# Helix, strand and loop contacts in a minibinder for methionine aminopeptidase

The target was methionine aminopeptidase from Pseudomonadota.

Target sequence: MKSCATASRDDAKHLKDGDIVNIDVTVIKDEYHGDTSKMFIVGKPTILGERLCRVTQESLYLGIKMVKPGIRLRTIGAAIQKYAEGEGFSVVREYCGHGIGRGFHEEPQVLHYDADDGGVVLQPGMTFTIEPMLNAGDYRIRIMKDGWTVKTKDRSLSAQYEHTIVVTENGCEILTLRKDDTIPAIITHDA

Starting minibinder sequence: QNFNDYIKRMIEEAKEFAFEIAQRLGMDKESELKVSTQDLIGRDDFAARLEGRKVGENELEFVIV

None of these binders was made or tested, so every structure and outcome is a prediction.

## The first strand and the loop after it

The Q38R variant was predicted to be a weaker binder than the starting design and was dropped. Binder Gln38, in the first strand, paired its backbone with target Asn22. Arginine kept that pairing and added a hydrogen bond to target Gln160. The contacts did not explain the loss, though confining a long, charged side chain may have cost more than the new bond returned.

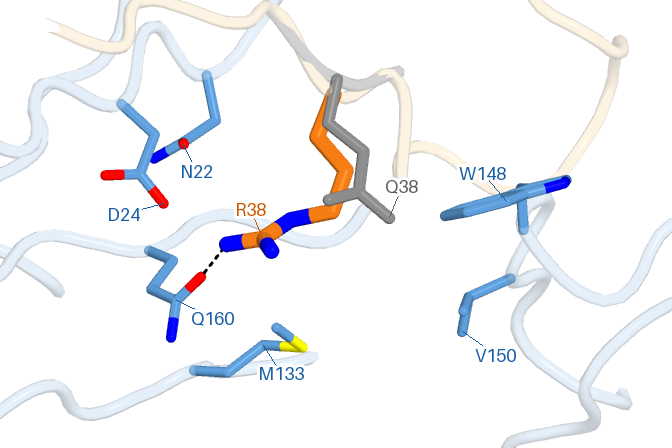
Q38R near target Asn22 and Gln160, with the old side chain gray, the new one orange and target residues blue. Throughout, dashed lines are the polar contacts of just the one model drawn; only those that persist from model to model count as bonds in the text.

The F46Y change seemed to do nothing for predicted binding and was not kept. Either ring at this binder loop position rested against target Leu15, and the tyrosine hydroxyl found no partner on the target. Some packing elsewhere disappeared without apparent cost.

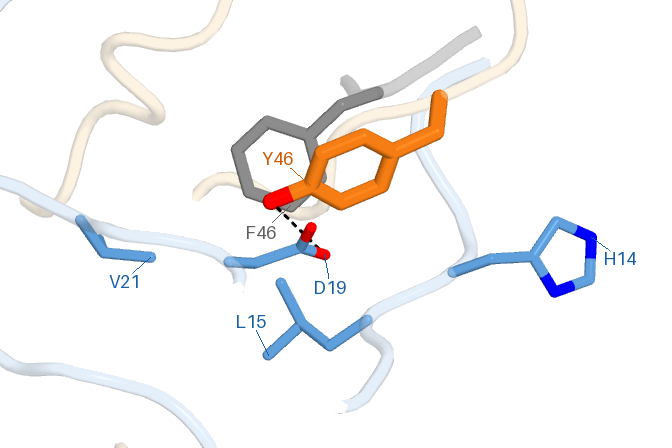
F46Y beside target His14, Leu15, Asp19 and Val21.

## Along the helix

Computed against the starting design, E20M was strongly negative for binding and was discarded. Binder Glu20 had lain against target Arg178 and Lys179, hydrogen bonding to the lysine's backbone. With methionine, the binder could not be placed reliably on the target. An acidic side chain probably suited this basic patch, whereas methionine offered no charge and little capacity for hydrogen bonding.

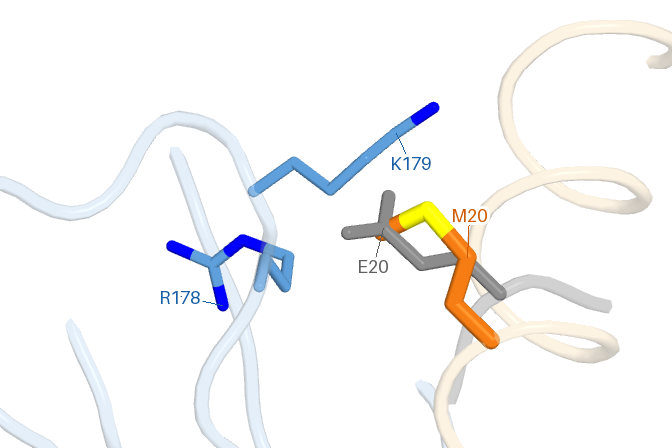
E20M beside target Arg178 and Lys179.

Our model suggested that E13V+I21Q severely hindered recognition of the target, so the starting design stayed. Binder Glu13 had formed a salt bridge with target Lys38 and touched Ile23 and Phe40, while binder Ile21 had packed against target Val25, Thr36 and Thr176. No dependable complex emerged for the variant. Losing a charge pair or putting an amide against a largely nonpolar surface could each have hurt, and this design did not separate them.

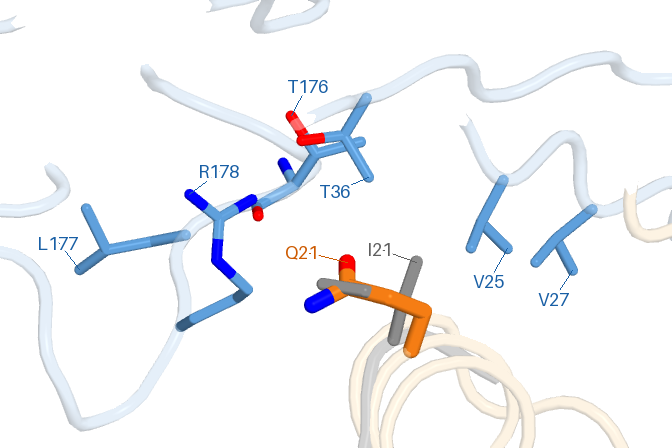
The I21Q change near target Val25, Thr36 and Thr176.

The I7E variant was predicted to bind more strongly and became the best design so far. Binder Ile7 had touched only target Leu15. Glutamate preserved that contact, reached target His14, and hydrogen bonded to both the histidine and the Leu15 backbone. Binder Asn4 also gained a bond to that backbone. The likely advantage was a side chain whose carbon stem could still pack while its tip engaged polar groups on the target loop.

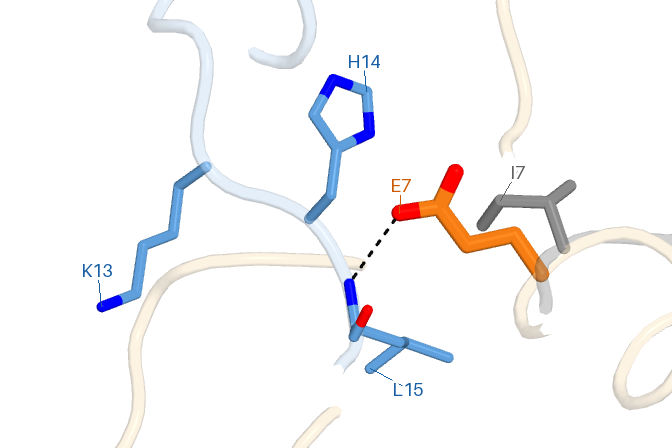
I7E beside target Lys13, His14 and Leu15.

## The strand, the helix end and their connecting loop

The T37I+A48V changes seemed to help predicted binding, and both were carried forward with I7E. Binder residue 37 met target Ile23 before and after, but isoleucine offered a fully nonpolar surface in place of threonine's hydroxyl. Binder residue 48, in the second strand, had no lasting target contact in either form, although valine generally favors strands. Better packing or a steadier fold could have contributed. The gain came even though binder Glu13 lost its salt bridge to target Lys38.

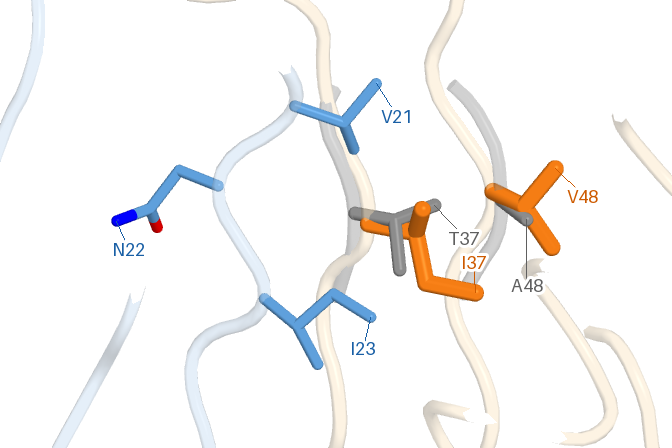
T37I+A48V with target Val21, Asn22 and Ile23.

Computed against the best design so far, R24D was flat for binding and was set aside. Binder Arg24 had leaned on target Thr176 and Leu177 and hydrogen bonded to the latter's backbone. The shorter aspartate only grazed Leu177, while binder Ile21 gained contact with target Arg178. The arginine's interactions thus appeared dispensable.

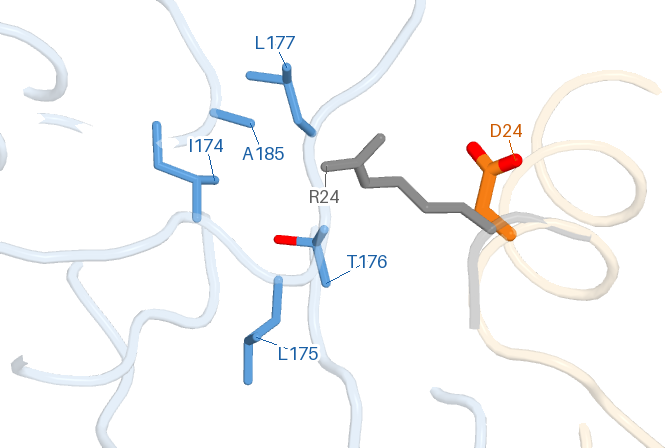
R24D near target Leu175, Thr176 and Leu177.

Our model suggested that I37Y hindered recognition of the target, so isoleucine stayed. Tyrosine retained contact with target Ile23 and extended to Val21, but binder Ile41 moved off target Val150, Lys151 and Thr152 and onto Leu157. The bulky ring may have disturbed the seating of the neighboring binder loop, outweighing its own extra contact.

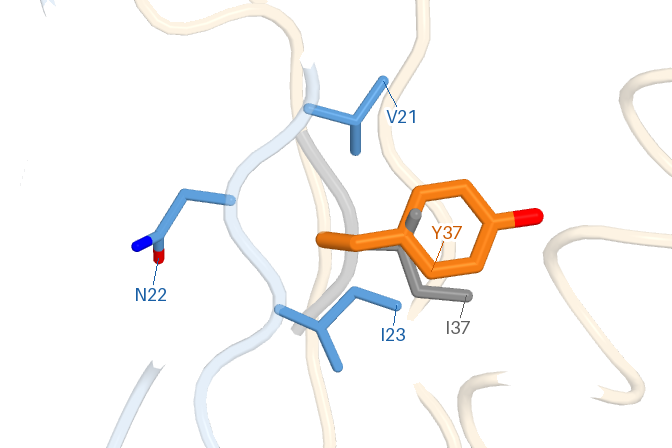
I37Y beside target Val21, Asn22 and Ile23.

The D28Q variant was a weaker predicted binder than the best design so far and was dropped. Binder Asp28 had sat near the like-charged target Asp30, so neutralizing it might have looked useful. Glutamine, however, made no consistent target contact, and binder Ser31 lost its packing against target Lys29. Aspartate may have helped shape this connecting loop or complemented the nearby lysine.

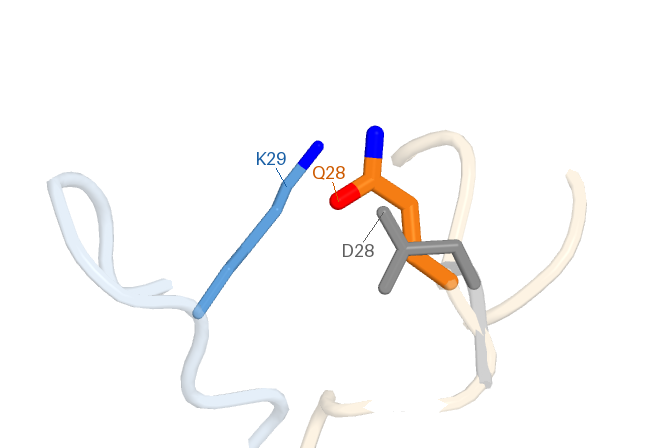
D28Q near target Lys29.

## The loop near target Asp19 and the paired strand

The R43L change seemed to leave predicted binding unchanged and was not retained. Binder Arg43 had formed a salt bridge with target Asp19 while lying close to the positive target Lys16. Leucine gave up both relationships and merely brushed target Lys151. Removing an attraction and a repulsion together may have roughly cancelled out.

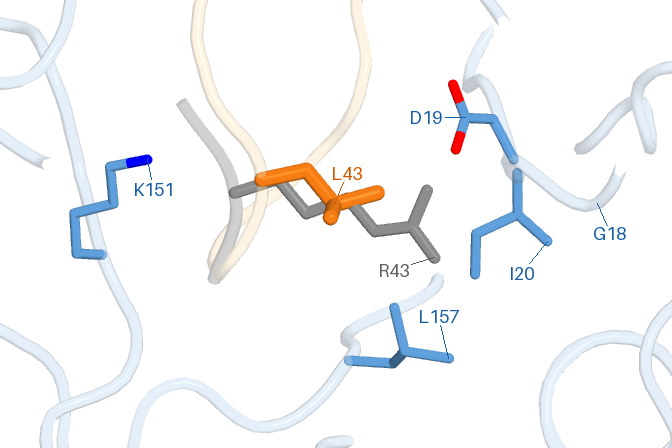
R43L near target Asp19 and Lys151.

The computed outcome of I41S was positive for binding, and the change joined the best design so far. Binder Ile41 had packed against target Met133, Val150, Lys151, Thr152 and Ser158. Serine instead settled against target Asp19 and hydrogen bonded to the backbone of target Ile20. Meanwhile, binder Gln38 gained bonds to the target backbone at Trp148 and Val150, along with packing on Thr149. A small polar residue apparently let this region sit more favorably, despite surrendering hydrophobic contact.

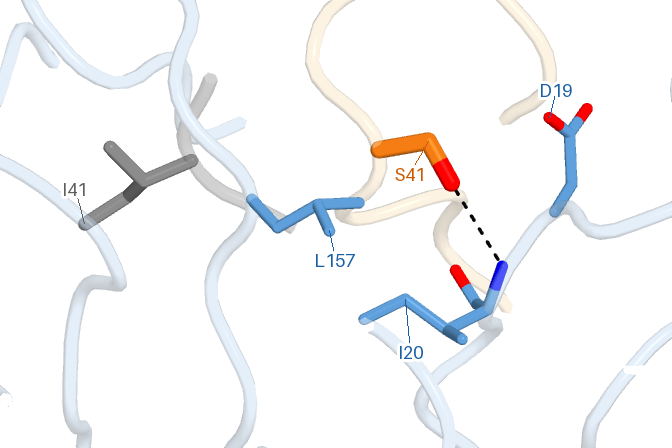
I41S near target Asp19, Ile20 and Leu157, with the old binder laid onto the new pose.

Our model suggested that V35N+I37N greatly hindered recognition, and the pair was discarded. Binder Val35 and Ile37 had covered target Val25 and Ile23, respectively, whereas neither asparagine held a steady contact. The binder shifted, and its Glu32 and Lys34 lost their backbone pairing with target Ile28 and Thr26. Nonpolar packing probably helped hold the strands together, though neither change could be blamed alone.

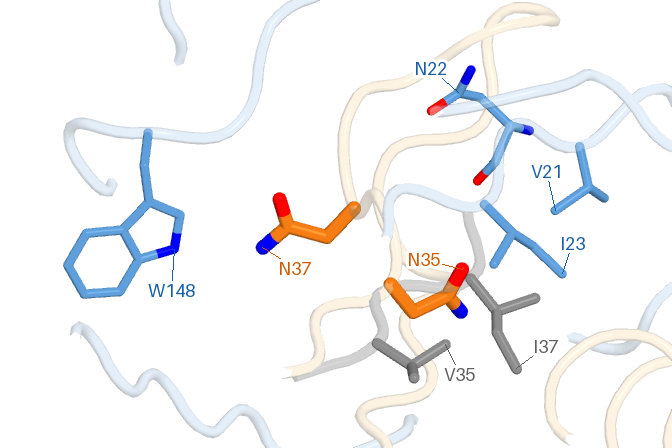
V35N+I37N near target Val21, Asn22 and Ile23, with the old binder laid onto the new pose.

The S36E variant was no different from the best design so far in predicted binding, so serine stayed. Glutamate preserved the backbone bond to target Asp24 while bringing a like charge near it, and binder Gln38 lost its bond to target Trp148. The backbone seemed to matter more than the side chain at binder position 36.

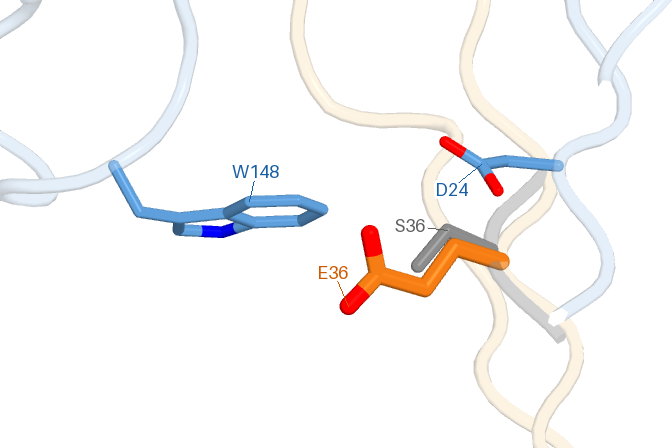
S36E beside target Asp24 and Trp148.

## Across the strands, helix and loops

The D39S+R49V changes seemed to do nothing for modelled binding and were left out. Binder Asp39 had touched target Leu15 near the like-charged Asp19, whereas serine only skimmed target Leu15, Ile20 and Val21. Valine lost the contact of binder Arg49 with target Trp148, and binder Gln38 lost its bonds to that target region. Relief of repulsion may have offset these losses.

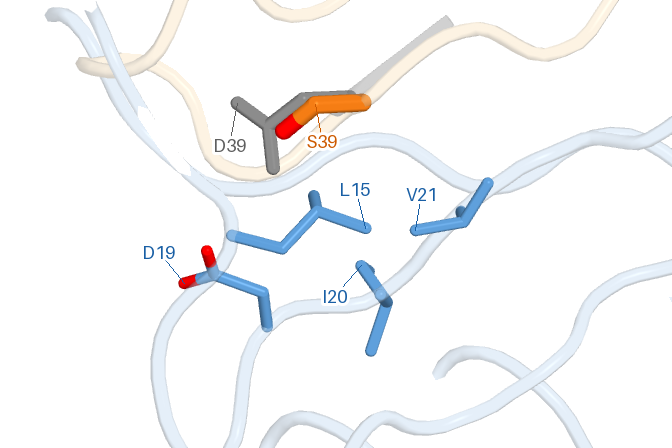
The D39S change near target Leu15, Asp19, Ile20 and Val21.

Computed against the best design so far, R24E+R49Q was flat for binding and was not adopted. Binder Arg24 had bonded to the target backbone at Leu175 and Leu177, residues that glutamate scarcely reached. Binder Gln49 lay against target Trp148 as arginine had, and binder Phe17 and Ile21 gained packing on target Phe40 and Arg178, respectively. Neither arginine's positive charge appeared necessary.

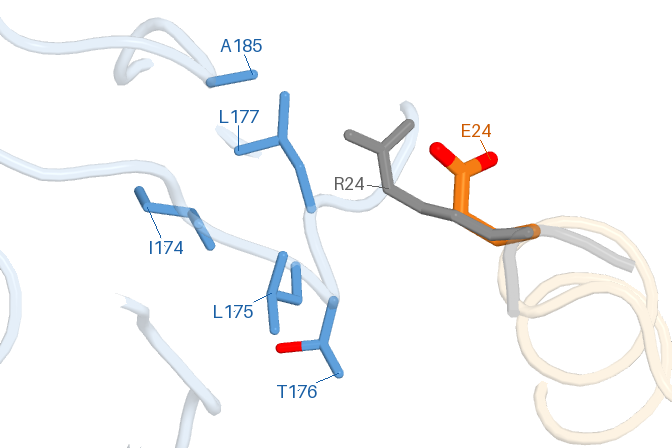
The R24E change near target Leu175, Thr176 and Leu177.

Our model suggested that M10I+L40K did not affect recognition, and neither change was kept. At binder position 10, isoleucine held on to target Leu15 and Phe40 but lost methionine's reach to Val21 and Ile23. Binder Lys40 preserved leucine's backbone bonds with target Ile20 and Ser158 and much of its packing. Lysine's long carbon stem plausibly stood in for the leucine.

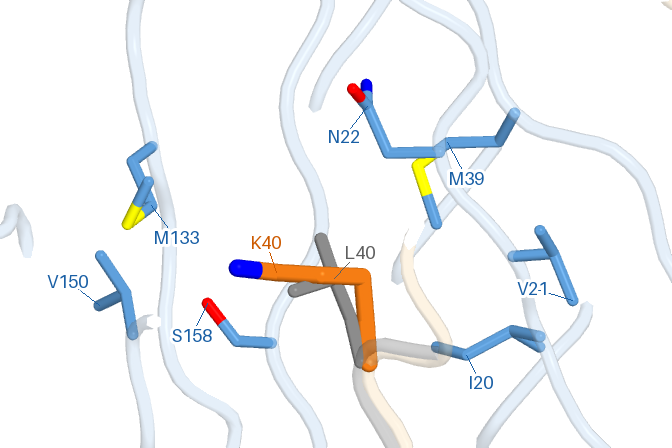
The L40K change among target Ile20, Asn22, Met39 and Ser158.

The I21A+S31M variant was predicted to bind about as well as the best design so far and was not carried forward. Binder Ile21 had packed against target Val25 and Thr36, which alanine hardly reached, and binder Arg24 lost its bonds to the target backbone. Binder Met31 kept serine's contact with target Lys29 and added Val27, while binder Asp28 gained a salt bridge to that lysine. Gains in the loop may have balanced losses along the helix.

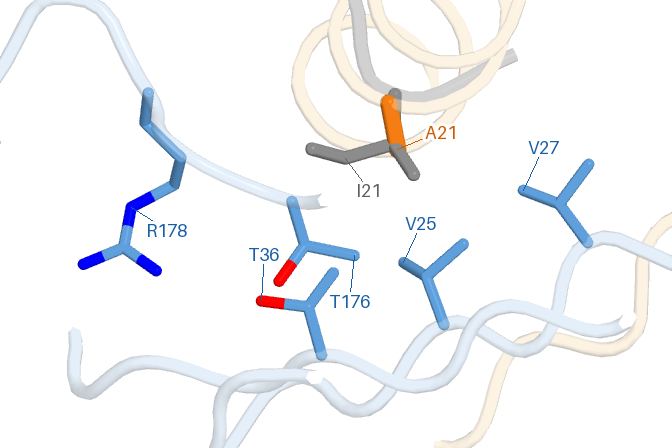
The I21A change near target Val25, Val27 and Thr36.

## The whole interface

The best design overall carried I7E+T37I+I41S+A48V and was predicted to bind far better than the starting design.

Final sequence: QNFNDYEKRMIEEAKEFAFEIAQRLGMDKESELKVSIQDLSGRDDFAVRLEGRKVGENELEFVIV

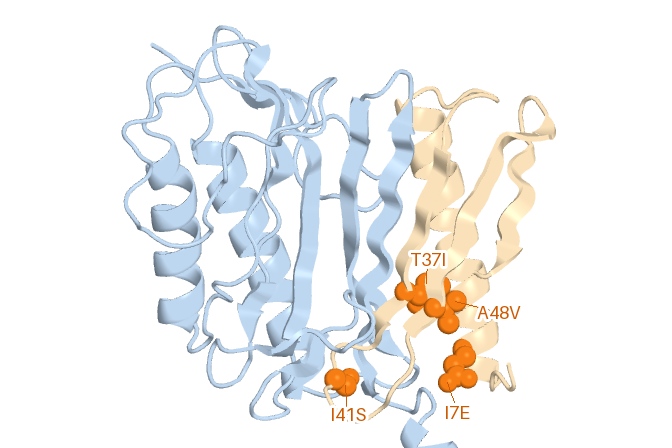
The final complex, with the target pale blue, the binder pale orange and side chains that differ from the start as orange spheres.

The predictions favored a binder that paired its first strand with the target backbone from Asn22 to Ile28 and covered the neighboring nonpolar side chains. Binder Val35 and Ile37 supplied aliphatic packing against target Val25 and Ile23, joined from the helix by Phe17, which was never varied. Around that core, the favored binder residues were polar: glutamate at 7 for target His14 and the Leu15 backbone, glutamate at 20 for target Arg178 and Lys179, and a small serine at 41 for the target Ile20 backbone. Valine at binder position 48 was favored only as tested, together with Ile37.

Binder positions 24, 36, 43 and 46 tolerated the replacements tried, as did 10, 21, 31, 39, 40 and 49 within particular pairs. The predictions argued against binder asparagines at 35 and 37 together, a bulky tyrosine at 37, arginine at 38 and the E13V+I21Q pair, and against trading the acids at 20 and 28 for methionine and glutamine, respectively.